Mutations in a nanobody designed against a bacterial glutamine amidotransferase type-2 domain-containing protein

Target sequence: MSDWIGHECGIAAVRLLKPLGYYVEKYGTPMYAVNKLSLLMEKQHNRGQDGAGAAAIKLDMPPGEPYIFRTRSADKNPIMQVRNRMVKSFSDARGKHPEKYQDAEWVKHNVLFAGELLLGHLRY

Starting nanobody, numbered sequentially along the chain: DVQLQASGGGSVQAGGSLRLSCVASQNLNIFYLMGWYRQVPGSQRERVALISNGAYGLAGSVEGRFTISRDNAKNSIYLQMNNLKPEDSAVYYCRASRRRDYWGQGTQVTVSS

Folding the sequences together gives this model.
């Protein structure tokens, strides 16, 4: 017998209404959306998750360019692992190319989770 | 200096599969971004797939058919190409980025009807 509460998927979404540069100037970080998505996903933590995933969608990309980026985890702390992977995409770029990291448009094209629409998914 | 060696290309019939490999001469953790590109003669290189530390994205034209993966122990990234179509025929190049871009030499993929 399947558990009808098997529609135990949690969903979260964050849509930035401004370019990443706006958030860098106003909040000091290109990670505003990632931080907000992480908070929304954590609020659903007590549902006995056995997996989590996230996707970033980059708006206004040239035709043919990859514009959906994703990660997922079925590990012990899946929400934390997904958050850490999203954060690491930014910190790796910052550490390895710090002068270009100052350019928010470069960040959008070179950091996987630097997008305007972020989606989170929790699975039981 | 960083060197990338791409391999795994070949000729297959439409609907077939190939697996491309790209081996780096250094640990992959020195790069913030790696990926696969392809080029048809007379055209610009196009991005096919990008990967960094457990996250990835694919061009829309290959979604559902291609998978990109990374094996840090072997200093390698891979492109699994399933349900290949004639329009996937191209030279495939791997790329890795840190303070500059490094490119593999390319591997030919040819898909016949």
């Amino acid at each position: 017998m399947s558990d009808w509460i098997g529609h135990e998927c949690g969903i979260a979404a964050v849509r930035l209404l401004k370019p990443l540069g706006y958030y860098v100037e106003k909040y000091g970080t290109p990670m505003y959306a990632v931080n907000k998505l992480s908070l929304l996903m954590e609020k659903q933590h007590n549902r006995g998750q056995d997996g989590a995933g996230a996707a970033a969608i980059k708006l206004d990309m040239p035709p043919g360019e990859p514009y959906i980026f994703r990660t997922r985890s079925a590990d012990k702390n899946p929400i934390m692992q997904v958050r850490n992977r999203m954060v690491k995409s930014f910190s790796d770029a910052r550490g390895k190319h710090p002068e270009k990291y100052q350019d928010a448009e470069w960040v959008k094209h070179n950091v996987l989770f630097a997008g305007e629409l972020l989606l989170g998914h929790l699975r039981y | 200096d960083v060197q990338l060696q791409a391999s795994g290309g070949g000729s297959v019939q439409a609907g077939g599969s190939l697996r491309l490999s790209c081996v780096a001469s250094q640990n992959l953790n020195i790069f913030y971004l790696m990926g696969w590109y392809r080029q048809v003669p007379g055209s610009q290189r196009e991005r096919v797939a990008l990967i960094s530390n457990g996250a990835y994205g694919l061009a829309g034209s290959v979604e559902g058919r291609f998978t990109i993966s990374r094996d840090n122990a072997k200093n390698s990234i891979y492109l699994q190409m399933n349900n290949l179509k004639p329009e996937d025929s191209a030279v495939y190049y791997c790329r890795a980025s840190r303070r500059r871009d490094y490119w593999g030499q390319g591997t030919q993929v040819t898909v016949s009807s």

All structures, and all judgments of whether binding rose, fell or held, were computed rather than measured.

1. The predicted consequence of Y56W and R99D was preserved binding, and the starting design was retained. In CDR2, Trp56 kept the backbone hydrogen bond and packing that Tyr56 had with target Arg70, and also reached Thr71 and Arg72. In CDR3, Asp99 bonded to target His97 through its backbone, as Arg99 had. Both bonds used the main chain, which may explain the tolerance even for a reversed charge.

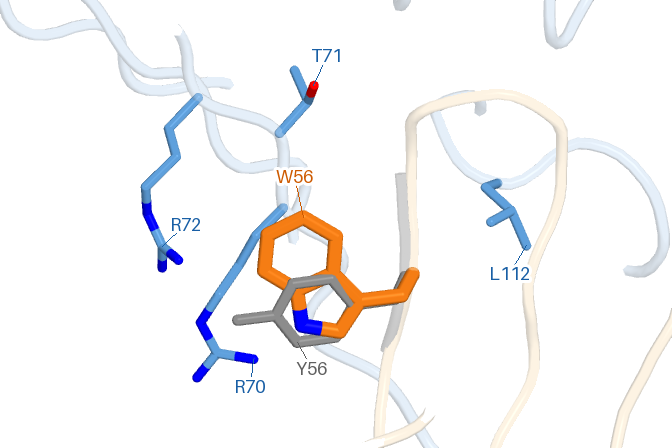
Y56W near target Arg70, Thr71 and Arg72, with the old side chain gray, the new one orange and target residues blue. These views use one predicted model apiece and draw its polar contacts as dashes; the text follows the consensus of the predictions, so the two can differ.

2. Y32A with G57K pushed predicted binding sharply downward, leaving no reliable pose. Tyr32 in CDR1 had packed against target Asp92, Ala93, Lys96, His97 and Trp106, a surface that alanine is too small to cover. Gly57 in CDR2 had only grazed Pro66, Ile68 and Phe69, and a lysine there may have added crowding.

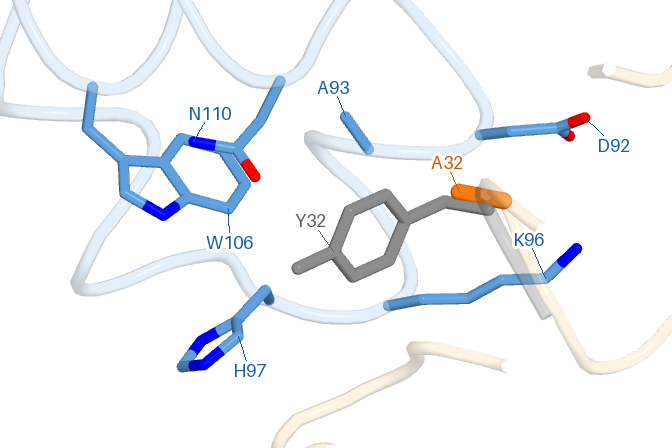
Y32A, overlaid on the earlier pose, with target Asp92, Lys96, His97 and Trp106.

3. Applied to the starting design, L33S and N53Q were predicted to be highly detrimental. Leu33 in CDR1 had packed against target Asn110 and Leu112, whereas serine only brushed Leu112. Gln53 in CDR2 rested on target Lys88 just as Asn53 had, so lost hydrophobic packing at position 33 was the likelier cause.

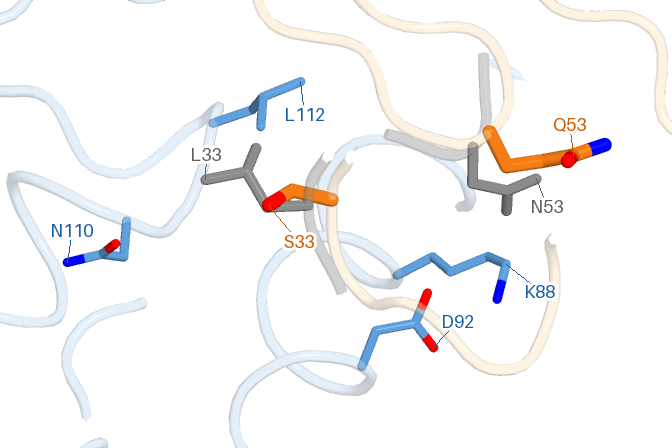
N53Q and L33S with target Lys88, Asn110 and Leu112.

4. The predicted effect of F31W and R98Y was much weaker binding. Phe31 in CDR1 and Arg98 in CDR3 had both lightly touched target Lys96. Tyr98 packed against it, but Trp31 found no stable contact. The binder also lost the packing of Tyr32 on Trp106, that of Ser52 on Leu112, and the bond from Arg99 to His97, suggesting that the new rings displaced their neighbors.

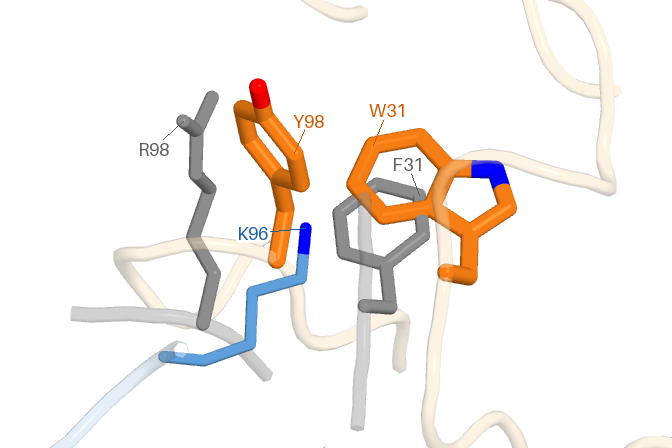
R98Y and F31W with target Lys96.

5. Introducing L50A and G54L into CDR2 greatly decreased predicted affinity, and no dependable pose emerged. Leu50 had packed on target Phe69 and Leu112, a hydrophobic patch that alanine would fill poorly. The Gly54 backbone had hydrogen-bonded to target Thr71, possibly in a geometry less accessible to leucine. Either mutation could have been responsible.

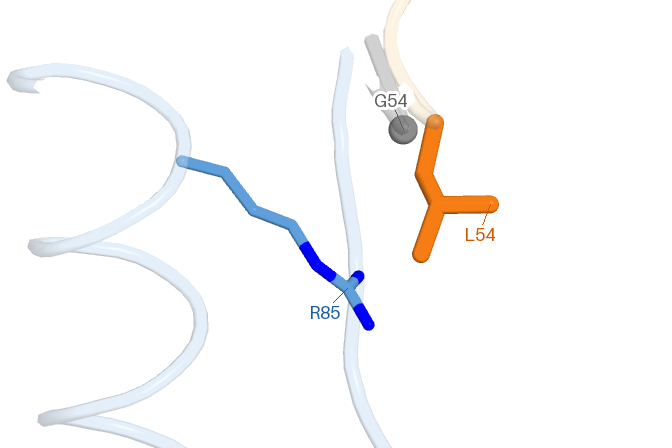
G54L with target Arg85.

6. Modelling indicated that I30E and A55G strengthened the interface, and this variant became the best design so far. Ile30 in CDR1 had barely reached target Lys96, whereas Glu30 formed a salt bridge with it. In CDR2, Ala55 had packed on target Phe113, while Gly55 only skimmed that residue, Arg70, Thr71 and Leu112. Framework Arg47 lost its hydrogen bond to the target His109 backbone. The new charge pair plausibly explained the gain, although neither mutation was tested alone.

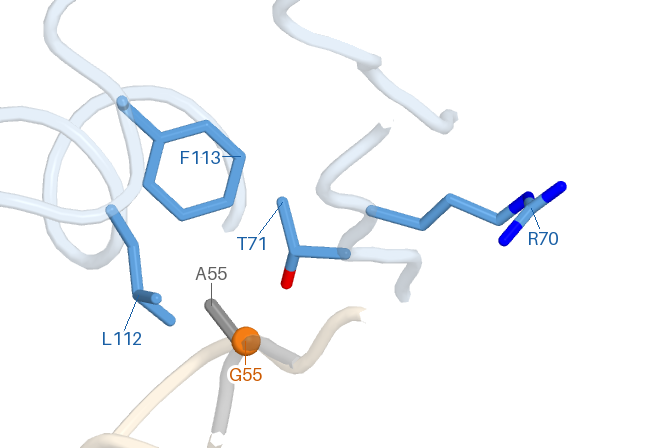
A55G with target Arg70, Thr71, Leu112 and Phe113.

7. The computed consequence of L58Y and R99K was essentially unchanged binding, so the variant was not adopted. Like leucine before it, Tyr58 in CDR2 made only glancing contact around target Pro66 and Ile68. Arg99 had by now bonded to the backbone of target Lys96, and Lys99 merely brushed Lys96 and His97. That bond appeared dispensable.

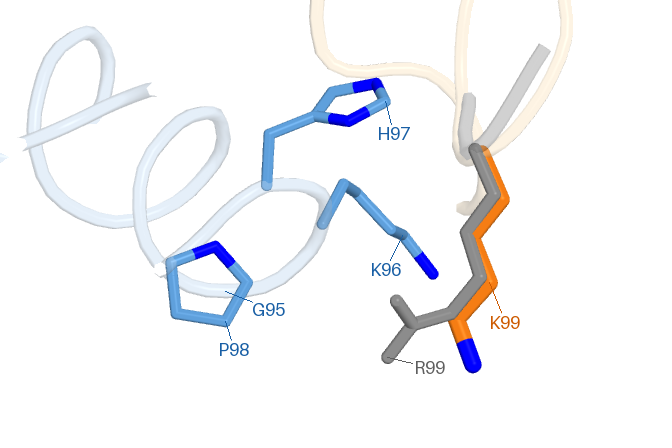
R99K with target Gly95, Lys96, His97 and Pro98.

8. N53S with R98G pushed predicted binding upward, and both were carried forward in the new best design so far. Ser53 gave up the packing of Asn53 on target Lys88. Gly98 likewise stopped packing on target Lys96 but kept the backbone hydrogen bond to His97. Binder Tyr32 gained contact with Asn110, while Leu33 and Ser52 no longer packed on Leu112. The contacts did not clearly explain the gain, though removing a positive charge beside Lys96 may have helped.

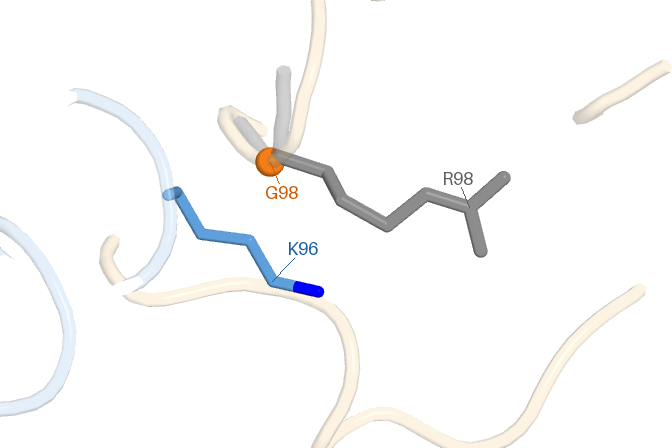
R98G with target Lys96.

9. Applied to this improved binder, L33F and L58V were predicted to be severely detrimental, with no credible pose. Leu33 had packed against target Asn110, whereas Leu58 lay at the margin, near Pro66, Tyr67 and Ile68. Position 58 had already accepted tyrosine, so a poor fit of the rigid Phe33 ring seemed the more probable cause.

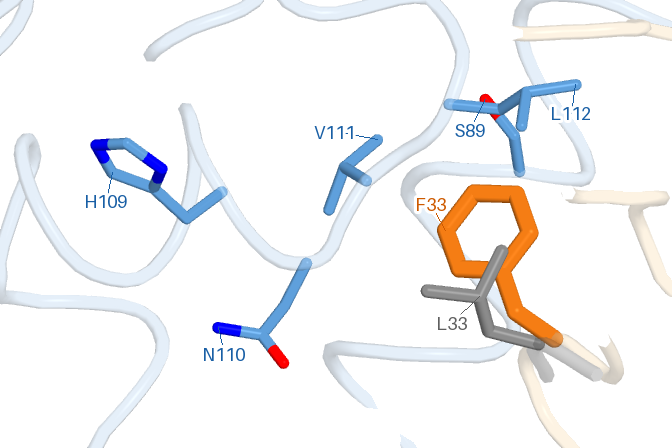
L33F, overlaid on the earlier pose, with target His109, Asn110 and Leu112.

10. The modelled effect of Y32N and G98S was weaker binding. Asn32 still packed on target Asp92, Ala93 and Lys96 and hydrogen-bonded to His97, but no longer reached Trp106 or Asn110. Ser98 kept the backbone bond to His97. Binder Leu33 and Ser52 regained Leu112, and Arg47 regained His109, yet these contacts apparently could not replace the aromatic ring.

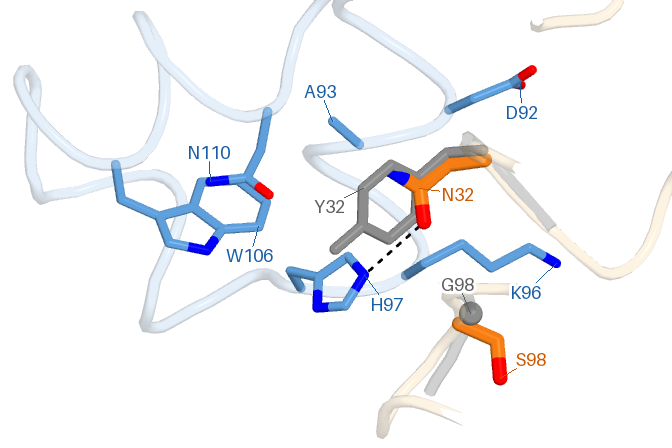
Y32N and G98S with target Asp92, Lys96, His97 and Trp106.

11. Introducing Y32K and G55L decreased predicted affinity substantially. Lys32 formed a salt bridge with target Asp92, but sat near the like charge of Lys88 and lost the rest of the tyrosine's packing. Leu55 packed on target Thr71, Arg85, Leu112 and Phe113, more firmly than glycine had. Meanwhile, the binder's contacts from Glu30 to Lys96, Leu33 to Asn110 and Ala59 to Pro66 disappeared, suggesting that it had shifted.

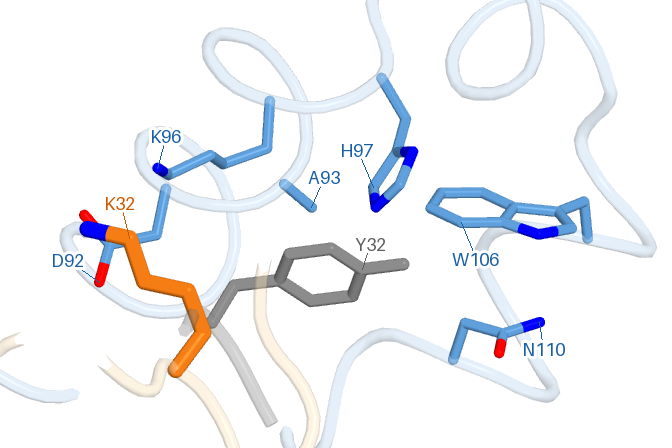
Y32K with target Asp92, Lys96, His97 and Trp106.

12. According to the model, Y32D and G54N greatly weakened the interface, and no pose could be trusted. Aspartate removed the ring at position 32 and would have brought a negative charge toward target Asp92. Asparagine may also have disturbed the backbone bond from position 54 to target Thr71.

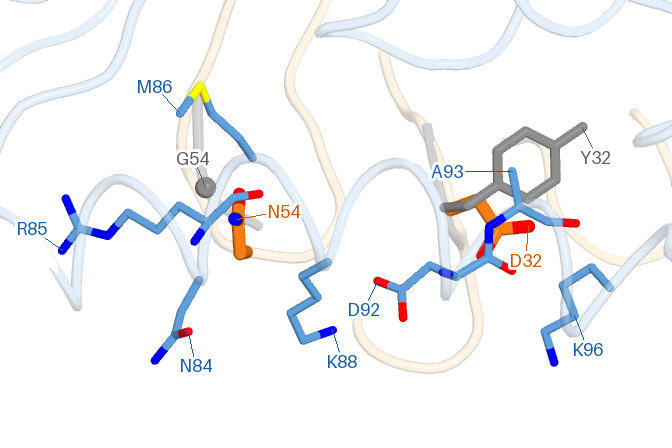
Y32D and G54N, overlaid on the earlier pose, with target Arg85, Lys88, Asp92 and Lys96.

13. The predicted consequence of L33I and G54Y was weakened binding. Ile33 packed on target Leu112 instead of Asn110. Tyr54 retained the backbone bond to Thr71, packed along the target helix at Arg85, Lys88, Ser89 and Asp92, and hydrogen-bonded to Asp92. A large residue could therefore fit here. However, binder Glu30 lost its salt bridge to Lys96, which may have outweighed the added contacts.

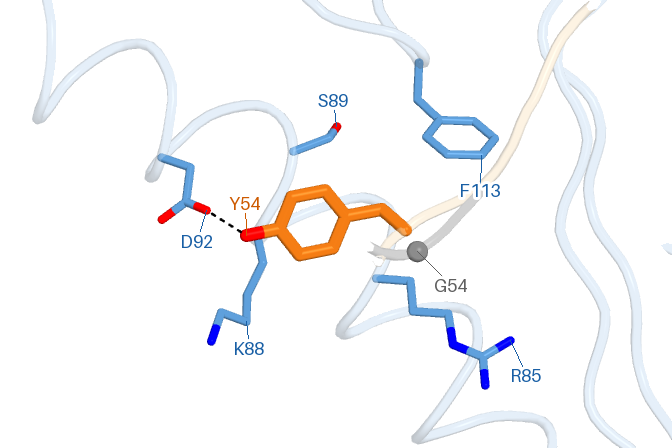
G54Y with target Arg85, Lys88, Ser89 and Asp92.

14. G54A with G55Y drove predicted binding far downward and gave no convincing pose. The two glycines had lain against the target strand, with Gly54 bonded to Thr71 and Gly55 grazing Arg70 and Thr71. Replacing both may have stiffened or crowded this part of CDR2.

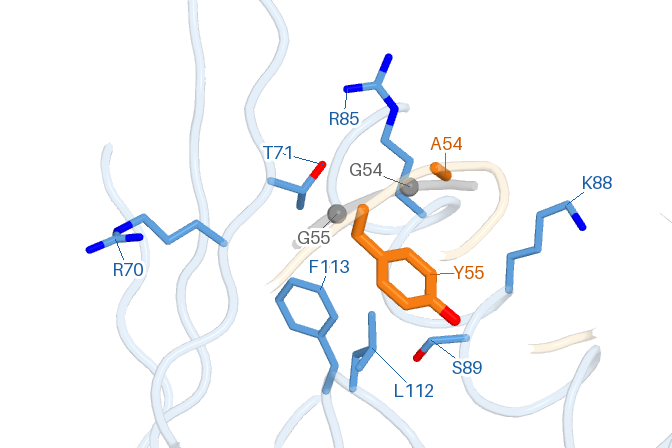
G55Y and G54A with target Arg70, Thr71, Arg85 and Phe113.

15. Applied to the best design so far, Y32V and S53T were predicted to be strongly detrimental. Val32 packed only on target Ala93 and Lys96, while Thr53 brushed Lys88 and Asp92 as serine had. A new hydrogen bond from binder Arg95 to target Asn110 did not compensate. Hydrophobicity at position 32 seemed insufficient without the reach of a ring.

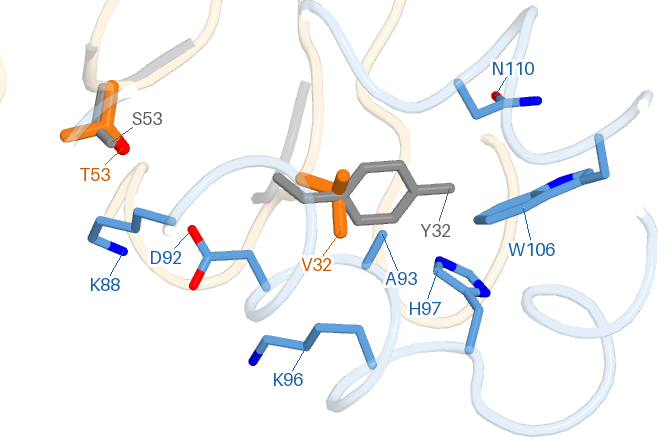
Y32V and S53T with target Lys88, Ala93, Lys96 and Trp106.

16. The predicted effect of S52F and G98A was neither stronger nor weaker binding, and they were not kept. Ser52 in CDR2 had only grazed target Leu112, whereas phenylalanine packed on it and on Lys88, Ser89 and Asp92. Ala98 kept the His97 bond and added packing on Lys96. These gains were perhaps offset as binder Gly54 lost its bond to Thr71 and Tyr56 its packing on Arg70.

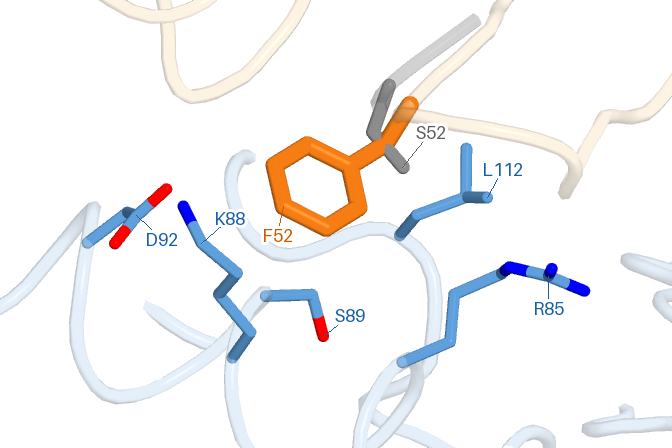
S52F with target Lys88, Ser89, Asp92 and Leu112.

17. Introducing Y32K and L50D sharply decreased predicted affinity and left no reliable pose. Lysine again removed the broadly packed tyrosine. Aspartate replaced the leucine resting on target Phe69, probably imposing the cost of burying a charge against a nonpolar ring.

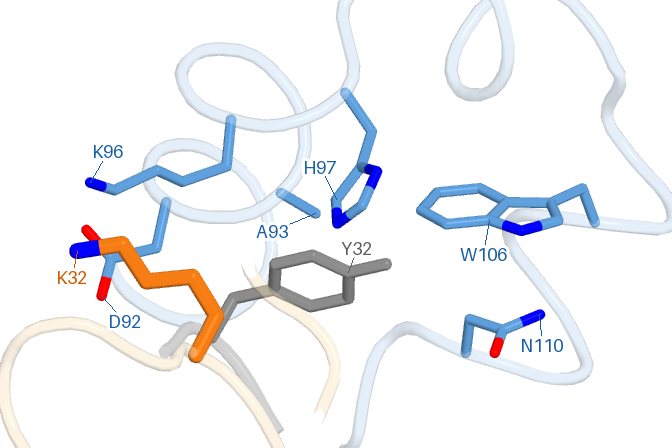
Y32K with target Asp92, Lys96, His97 and Trp106.

18. Modelling indicated that G55R and G98R weakened the interface severely, again without a dependable pose. Arg98 restored a positive charge near target Lys96 and His97, but earlier designs had held a pose with it. Suspicion therefore fell more on Arg55, which put bulk and charge where glycine had sat close to target Arg70.

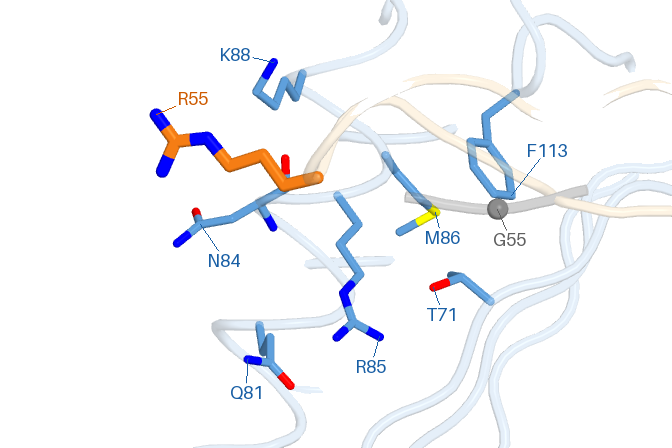
G55R, overlaid on the earlier pose, with target Thr71, Arg85, Lys88 and Phe113.

19. The computed consequence of I51M and Y56I was preserved binding, and the best design so far stood. Ile51 in CDR2 had no stable target contact, and methionine only brushed Leu112, on which binder Ser52 now packed. Ile56 lost the tyrosine's packing on target Arg70 but kept the backbone hydrogen bond, again suggesting that the main chain mattered most here.

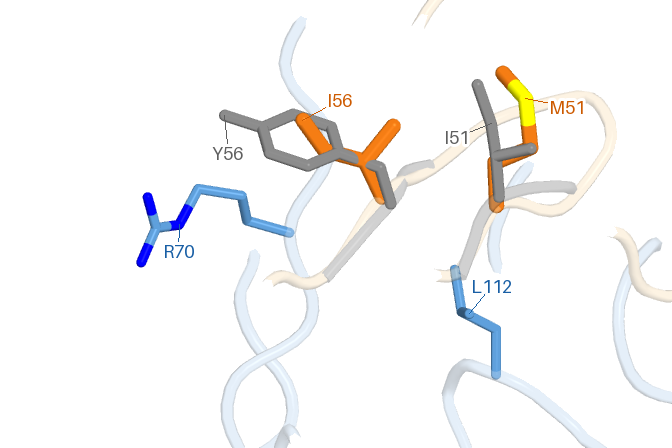
Y56I and I51M with target Arg70 and Leu112.

The best design overall was variant 8, carrying I30E, N53S, A55G and R98G. It had a confidently modelled interface and was predicted to bind far better than the starting design.

Final sequence: DVQLQASGGGSVQAGGSLRLSCVASQNLNEFYLMGWYRQVPGSQRERVALISSGGYGLAGSVEGRFTISRDNAKNSIYLQMNNLKPEDSAVYYCRASGRRDYWGQGTQVTVSS

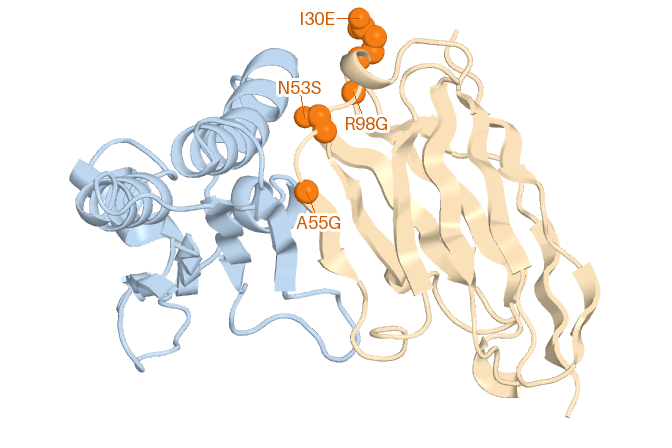
The final complex, with the target pale blue, the binder pale orange and side chains differing from the start as orange spheres.

For this target, the predictions favored a binder with Tyr32 spread across Asp92, Ala93, Lys96, His97, Trp106 and Asn110, and an acidic residue at position 30 paired with Lys96. They also favored leucines at binder positions 33 and 50, against target Asn110 and Phe69. CDR2 fared best with glycines at 54 and 55, a serine at 53, and backbone bonds from positions 54 and 56 to target Thr71 and Arg70. Glycine or alanine suited position 98, whose backbone bonded to target His97. In the framework, Arg47 and Glu63 formed salt bridges with target Glu65 and Arg70, but were never varied. Positions 56 and 99 tolerated different side chains.

The predictions argued against replacing Tyr32, Leu33 or Leu50, placing bulk at position 55, or adding packing at the expense of the Lys96 salt bridge. Because the mutations were made in pairs, these preferences for individual positions remained inferences.